# Nanobody mutations against a Nocardia GyrI-like protein

The target is a GyrI-like domain-containing protein from Nocardia.

Target sequence: MSEPDVVIKSVPAVRVAESSSWAVGFESQAISPVIGPLFSELSDRLEKAGIAIAGPALAWYDRRDDGTVGVHACVPVAVEPAAAPDFSIVELPPLAQVASTVYRGNVNGIGAAWQALTRWVADNGFSTGAPCREVTLEWTPDPNGWVTELQQPLVPK

Starting nanobody, numbered sequentially along the chain: QVQLQESGGGLVQAGGSLRLSCAASGSILLIQAMDWDRQAPGKQRELVATITRSGKTNYADSVKGRFTISRDNAKNTVYLQMNSLKPEDTAVYYCNAHRPFARSPPIEYWGQGTQVTVSS

Co-folded model of the target and the binder:
């Protein structure tokens, strides 16, 4: 367990319904109380509106100079913005190069996986530019069965 | 607003089989997993089998090899095929659906339950 399995890949643009807030830091105990309600409220609204999910739910984070973190809950959808005026429908940009790793387990342990990915990026001589993303690949009633993809966009040198 | 209706319970001799059904209706677009739980008299409710949206299954050790969970997406129905039934399988069987996904707190929907009685 000394090294993460990292894949470099491209990620296409994705249309999402988005709900955003901010957290005091990037650690799981700061993020989860913010993003959990965002996903719950967004999913409730999507269900009431009859809008189908077009792909795995994801979050993206923007870290600010004061240590706070913008927190963005995103659910992929196929609807046009004009057809869903009560939602923030945005296109997340395509990413030419993403360092990707898969974390399996309760999100309380996800911080170590992020640290390992960040270390891998630095050790392999890459620079970062775009905010990172977390993609929920599998949800189960047992949190130990959760599967999350961690995506760190890379900047061409 | 998810409605779950179990059916297929009843009285059966030891060694027999039953097939439980759980029909889901209402706003089912965000259901991430469905499972069967059971509760015997005087005991705590226990998880029996789970099927996720992706089709992955998991079983309690006490039922592995005897019970099979499956899903018919066209009918929005989940099944529990119970073979080689034992008196210890006697319980009320509940269907359960889990709506939240990602880091959301779980929201669960439960059916009213169906009785399975296995005579010795």
């Amino acid at each position: 367990m000394s090294e993460p399995d990292v894949v470099i890949k491209s990620v296409p643009a994705v249309r999402v319904a988005e709900s955003s807030s901010w957290a005091v830091g990037f650690e799981s105990q700061a993020i989860s109380p913010v993003i959990g309600p965002l996903f719950s409220e967004l999913s409730d609204r999507l269900e009431k509106a009859g809008i189908a999910i077009a792909g795995p739910a994801l979050a993206w984070y923007d870290r600010r100079d004061d240590g706070t973190v913008g927190v963005h809950a995103c659910v992929p959808v196929a609807v046009e913005p004009a057809a869903a005026p009560d939602f923030s429908i945005v296109e997340l940009p395509p990413l030419a190069q993403v360092a990707s790793t898969v974390y399996r387990g309760n999100v309380n342990g996800i911080g170590a996986a992020w640290q390992a990915l960040t270390r891998w990026v630095a050790d392999n001589g890459f620079s970062t530019g775009a905010p990172c993303r977390e993609v929920t690949l599998e949800w189960t009633p047992d949190p130990n069965g959760w599967v999350t993809e961690l995506q760190q966009p890379l900047v061409p040198k | 607003q998810v409605q779950l209706q179990e059916s297929g319970g009843g009285l059966v001799q030891a060694g027999g089989s039953l097939r439980l059904s759980c029909a889901a209706s209402g706003s089912i677009l965000l259901i991430q997993a469905m499972d069967w739980d059971r509760q015997a008299p005087g005991k705590q409710r226990e998880l029996v089998a789970t099927i996720t949206r992706s089709g992955k299954t998991n079983y309690a050790d006490s039922v592995k090899g005897r019970f099979t969970i499956s899903r018919d997406n066209a009918k929005n129905t989940v099944y529990l095929q119970m073979n080689s039934l034992k008196p210890e399988d006697t319980a009320v069987y509940y269907c359960n659906a889990h709506r939240p996904f990602a880091r959301s707190p779980p929201i669960e929907y439960w059916g009213q339950g169906t009785q399975v009685t296995v005579s010795s």

Every structure and effect described here comes from computational prediction rather than measurement.

## Threonine in place of Ser54

Is threonine in place of the binder's Ser54 a gain or a loss for binding? A predicted loss. In CDR2, serine hydrogen-bonds to target Glu138, while the threonine design has no reliable pose. Branching next to the backbone may fit poorly here.

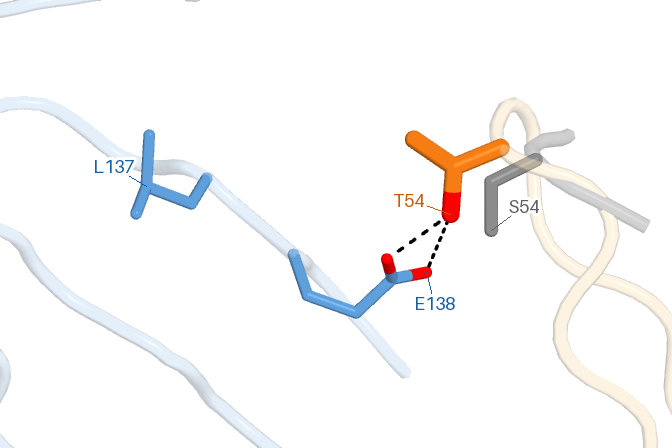
Threonine (orange) in place of Ser54 (gray), with target Leu137 and Glu138 (blue). In every panel, a dashed line is a polar contact in that particular model; a bond that most other predictions lack is treated as absent in the text.

## Valine in place of Gln32

With valine in place of the binder's Gln32, does binding stay the same? No, it is predicted to increase, and the mutation is kept.

This CDR1 glutamine rests against target Trp139, whereas valine has no lasting partner. The binder shifts, bringing its Ile31 against target Ile53 and Gly55, and its Leu47 against target Pro141. Binder Ser27 and Leu30 leave target Glu47, and binder His98 leaves Pro141. The benefit probably comes from this repositioning.

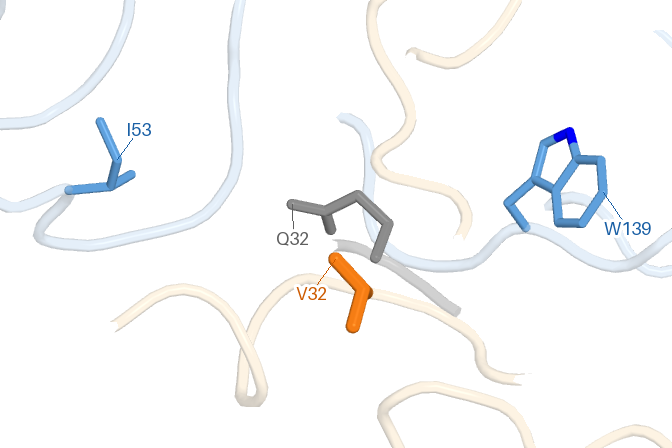
Valine in place of Gln32, with target Ile53 and Trp139.

## Serine in place of Arg53

Does serine in place of the binder's Arg53 reduce affinity? Yes, predicted affinity falls sharply. This CDR2 arginine forms a salt bridge with target Glu138 and hydrogen-bonds to the backbone of target Leu137. Short, uncharged serine presumably replaces neither interaction, and no dependable pose emerges.

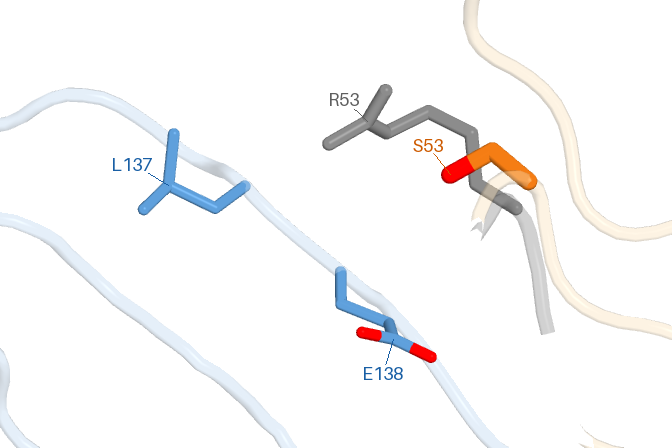
Serine in place of Arg53, with target Leu137 and Glu138.

## Asparagine in place of Ser27

How does asparagine in place of the binder's Ser27 affect binding? The predicted impact is strongly negative. Serine, in CDR1, only grazes target Ile53, and asparagine holds no stable contact. Binder Arg53 and Arg99 lose their salt bridges to target Glu138 and Glu47, respectively, which the local contacts do not explain.

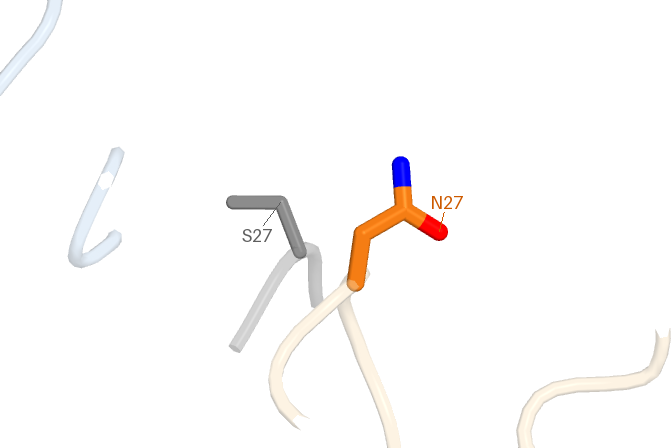
Asparagine in place of Ser27, with the old binder laid onto the new pose.

## Glycine in place of His98

Is glycine in place of the binder's His98 a gain or a loss? A large predicted loss. This CDR3 histidine lies against target Trp139. Glycine removes the ring and loosens the backbone, either of which could explain why the design finds no convincing pose.

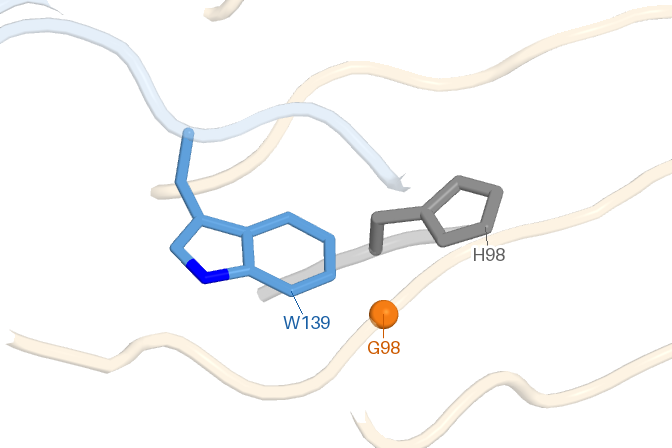
Glycine in place of His98, with target Trp139.

## Histidine in place of Arg99

If histidine in place of Arg99 is the only difference from the best design so far, does binding hold steady? No, it is expected to decrease. From CDR3, arginine reaches target Ser43 with a hydrogen bond, Glu47 with a salt bridge and Ile53 through packing. Histidine keeps only the packing, probably for lack of reach and charge. Binder Tyr109 also lets go of Glu47.

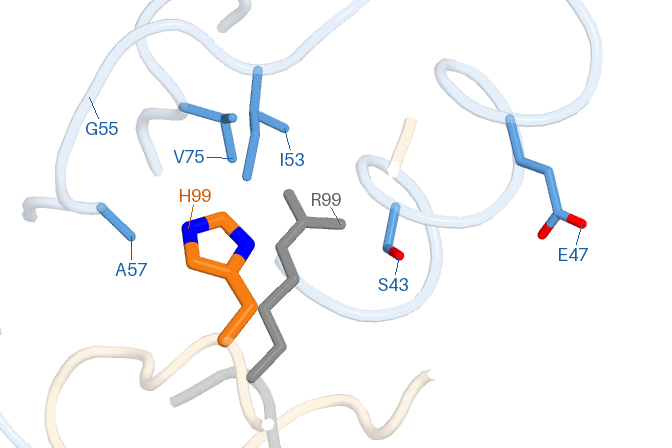
Histidine in place of Arg99, with target Ser43, Glu47 and Ile53.

## Phenylalanine in place of Ile107

Does phenylalanine in place of the binder's Ile107 reduce affinity? Yes, modelled affinity drops steeply. This CDR3 isoleucine brushes Phe39, Ser40 and Ser43 on a target helix. Phenylalanine gives no trustworthy pose, perhaps because its ring needs too much room.

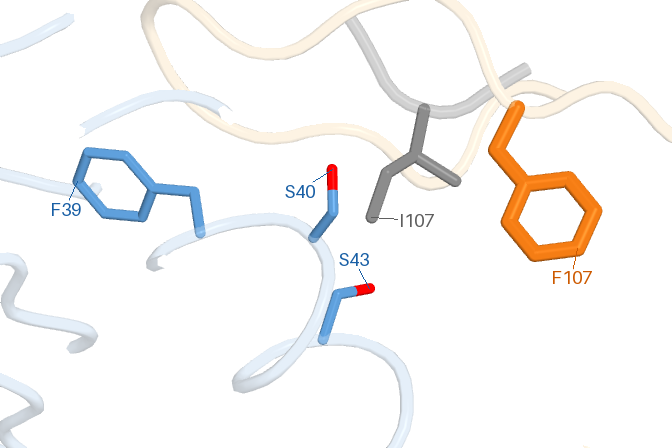
Phenylalanine in place of Ile107, with target Phe39, Ser40 and Ser43.

## Valine in place of Phe101

What is the impact of valine in place of the binder's Phe101? Positive, by prediction, and the mutation is carried forward.

Both side chains pack from CDR3 against target Phe39 and Ala57. With valine, binder Pro100 meets target Glu138, binder Ser104 hydrogen-bonds to the backbone of target Gly36, and binder Ile107 settles against target Ser43. The smaller side chain may let the loop seat better, although binder Arg99 and Tyr109 lose their hold on target Glu47.

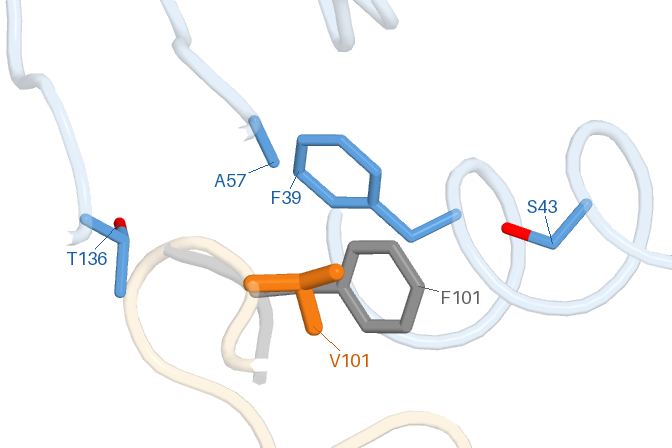
Valine in place of Phe101, with target Phe39, Ser43 and Ala57.

## Isoleucine in place of Ala102

Is isoleucine in place of the binder's Ala102 a gain or a loss? A heavy predicted loss. This CDR3 alanine touches target Phe39 while its backbone hydrogen-bonds to target Thr136. Isoleucine leaves the pose uncertain, suggesting little spare room.

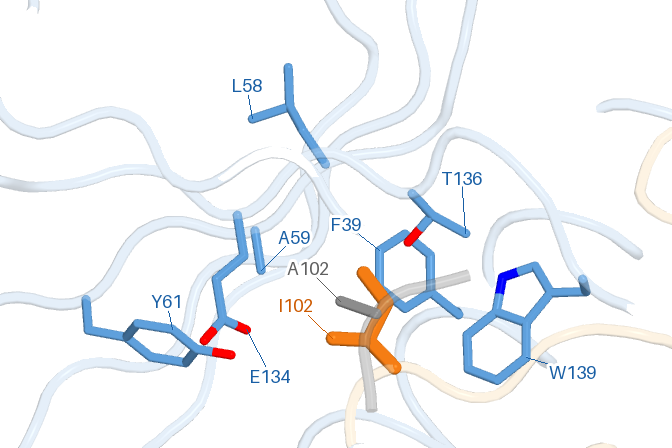
Isoleucine in place of Ala102, with target Phe39, Tyr61 and Thr136.

## Arginine in place of Lys56

With arginine in place of the binder's Lys56, does binding stay the same? Yes, it is predicted to be about equal, so lysine stays. This CDR2 lysine sits near the like charge of target Arg104. Arginine forms a salt bridge with target Glu138 and a hydrogen bond to the backbone of target Gly145, yet these bring no evident benefit.

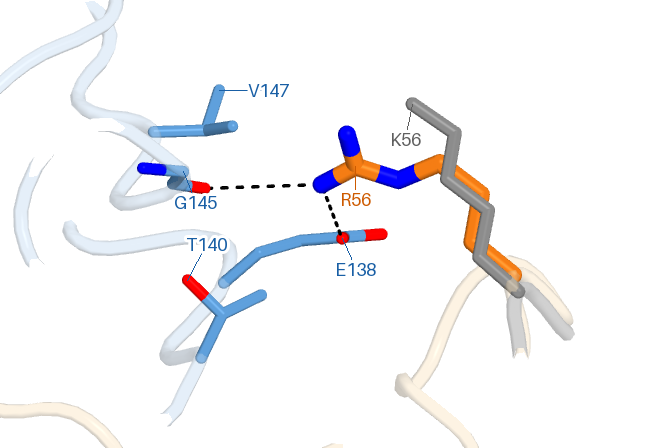
Arginine in place of Lys56, with target Glu138 and Gly145.

## Tyrosine in place of His98

Does tyrosine in place of the binder's His98 reduce affinity? Yes, computed affinity is much lower. Tyrosine keeps the contact with target Trp139 and adds Pro141, but binder Gln1, Ile31 and Arg103 lose their packing against target Glu47, Pro56 and Ile110, respectively. The larger ring may nudge the whole binder out of position.

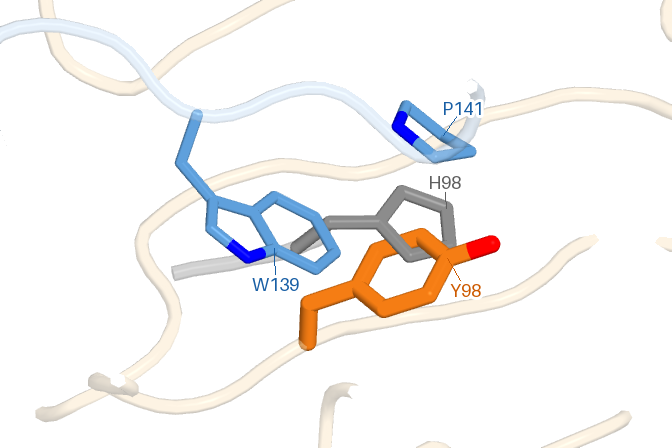
Tyrosine in place of His98, with target Trp139 and Pro141.

## Valine in place of Ile31

How does valine in place of the binder's Ile31 affect binding? The predicted impact is positive, making this the best design so far. In CDR1, valine retains the contacts with target Gly55 and Pro56 but gives up Ile53. Binder Gln1 gains a backbone-to-backbone hydrogen bond with target Glu47, possibly because the shorter side chain allows a closer approach.

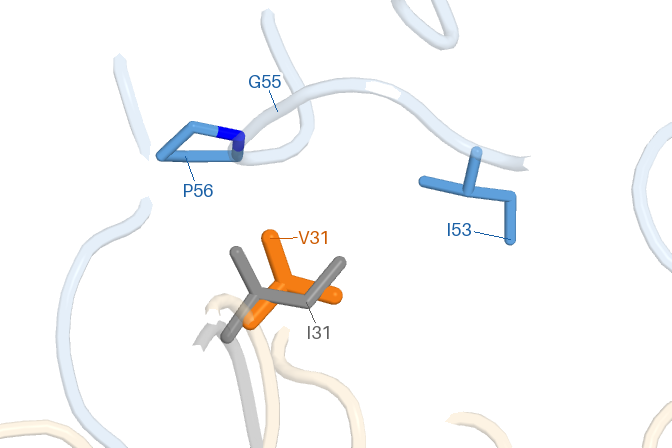
Valine in place of Ile31, with target Ile53, Gly55 and Pro56.

## Glutamate in place of Arg103

Is glutamate in place of the binder's Arg103 a gain or a loss? A large predicted loss. This CDR3 arginine forms a salt bridge with target Glu134, hydrogen-bonds to target Ser28, Tyr61 and the Phe26 backbone, and lies against target Ile31 and Ile110. Glutamate yields no reliable pose, probably because it repels Glu134 and cannot donate those hydrogen bonds.

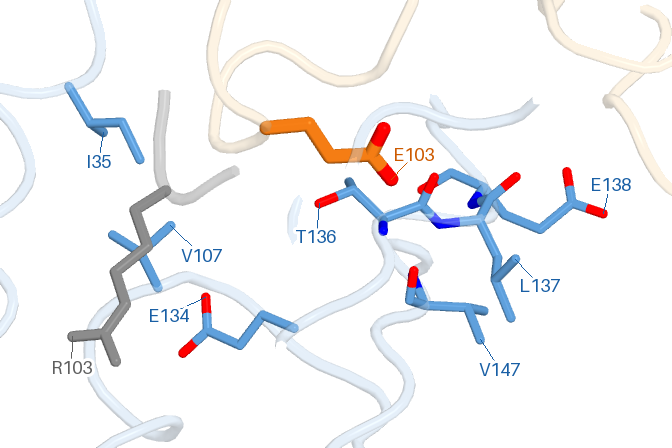
Glutamate in place of Arg103, laid onto the earlier design's pose, with target Ile35, Val107 and Glu134.

## Tryptophan in place of Thr52

If tryptophan in place of Thr52 is the binder's only change, does binding stay the same? No, it is predicted to weaken greatly. This CDR2 threonine skims target Glu138, Trp139 and Thr140. Tryptophan cannot be placed with confidence, and may be too bulky for the gap.

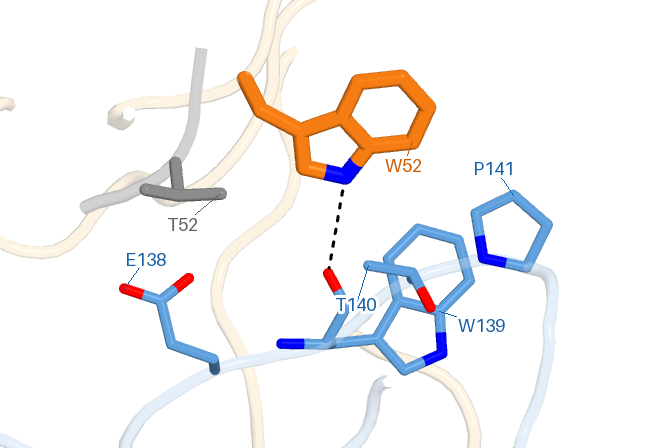
Tryptophan in place of Thr52, with target Glu138, Trp139, Thr140 and Pro141.

## Asparagine in place of Ser54

Does asparagine in place of the binder's Ser54 reduce affinity? No, predicted affinity is roughly steady, and serine is retained. Asparagine preserves the backbone hydrogen bond to target Glu138 and trades the side-chain bond for packing. Serine's hydroxyl thus seems dispensable, which points to shape as threonine's problem.

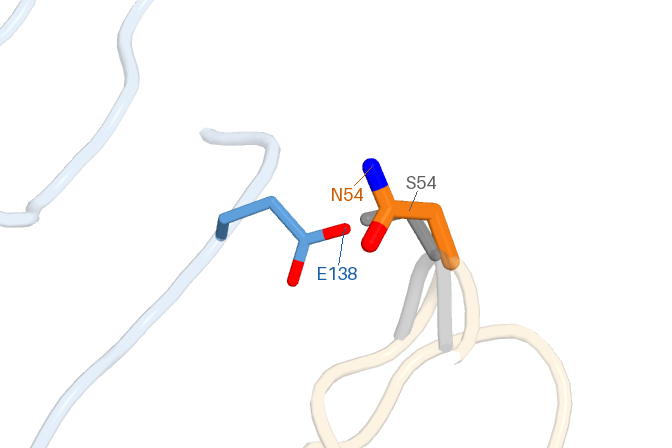
Asparagine in place of Ser54, with target Glu138.

## Tyrosine in place of Ala102

What is the impact of tyrosine in place of the binder's Ala102? Strongly negative, by prediction. Alanine fits against target Phe39 and Thr136, whereas tyrosine, like isoleucine, produces no convincing pose. Size is the likely obstacle for both.

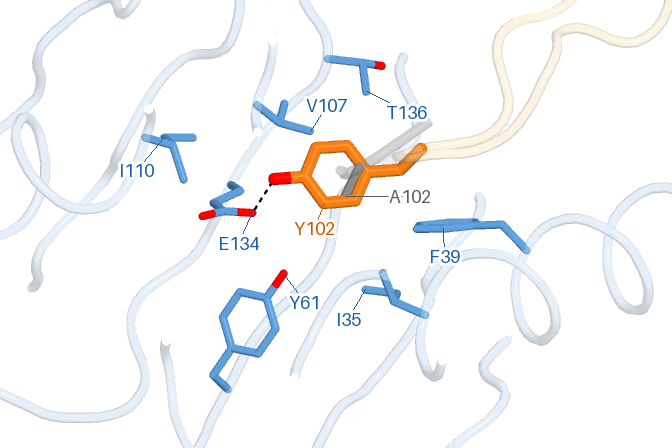
Tyrosine in place of Ala102, with target Phe39, Tyr61 and Thr136.

## Isoleucine in place of Arg99

Is isoleucine in place of the binder's Arg99 a gain or a loss? A predicted loss. Isoleucine lacks arginine's hydrogen bond to target Ser43 and only just reaches target Ile53, while binder Val101 slips off target Ala57. Histidine also loses the Ser43 bond, so a long hydrogen-bond donor appears useful here.

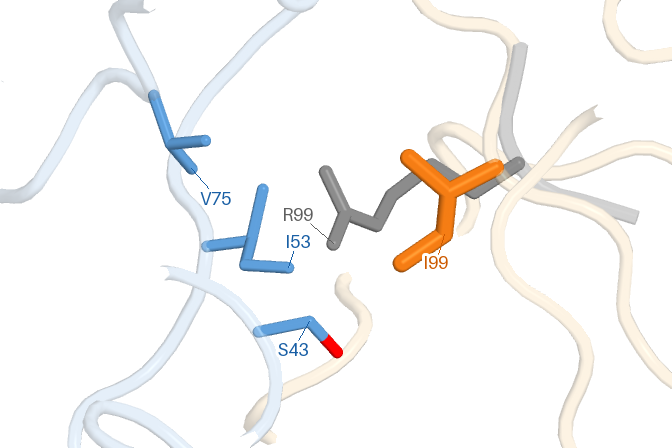
Isoleucine in place of Arg99, with target Ser43, Ile53 and Val75.

## Asparagine in place of Ile107

With asparagine in place of the binder's Ile107, does binding stay the same? No, it is expected to fall sharply. Isoleucine now packs against target Phe39 and Ser43, while asparagine only hydrogen-bonds to Ser43. Binder Gln1 and Ala102 also lose their backbone hydrogen bonds to the target. A polar bond seems a poor substitute for nonpolar packing here.

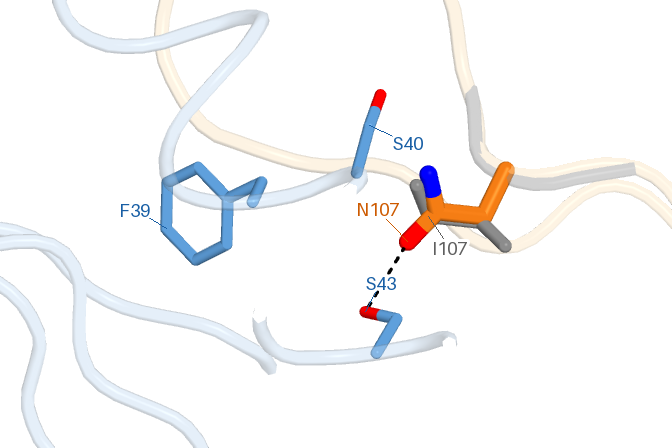
Asparagine in place of Ile107, with target Phe39, Ser40 and Ser43.

## What this target wants from a binder

The best design overall has valine in place of each of Ile31, Gln32 and Phe101, and is predicted to bind far better than the starting nanobody.

Final sequence: QVQLQESGGGLVQAGGSLRLSCAASGSILLVVAMDWDRQAPGKQRELVATITRSGKTNYADSVKGRFTISRDNAKNTVYLQMNSLKPEDTAVYYCNAHRPVARSPPIEYWGQGTQVTVSS

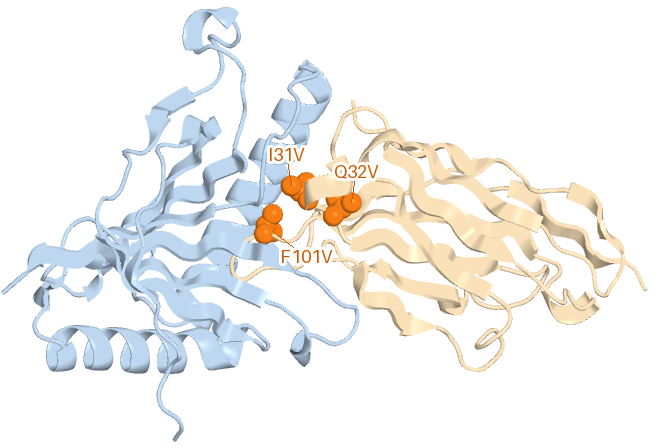
The final complex, with the target pale blue, the binder pale orange and the mutated side chains as orange spheres.

The predictions favor an interface carried mainly by CDR3. Binder Arg103 supplies a long, positive side chain for target Glu134 and its polar neighbors. Around target Phe39, the favored binder residues are nonpolar and modest in size: Val101, Ala102 and Ile107. Binder His98 suits target Trp139 better than glycine or tyrosine does, and binder Arg99 has the reach for target Ser43.

In CDR2, binder Arg53 supplies the positive charge for target Glu138, with serine or asparagine acceptable at position 54. In CDR1, valine is favored at 31 and 32, apparently for how it lets the binder sit.

The predictions argue against added bulk at binder positions 52, 98, 102 and 107, replacing the arginines at 53, 99 and 103, threonine at 54, and asparagine at 27 or 107. They tend to reward the fit of the whole interface over an extra contact at the mutated residue.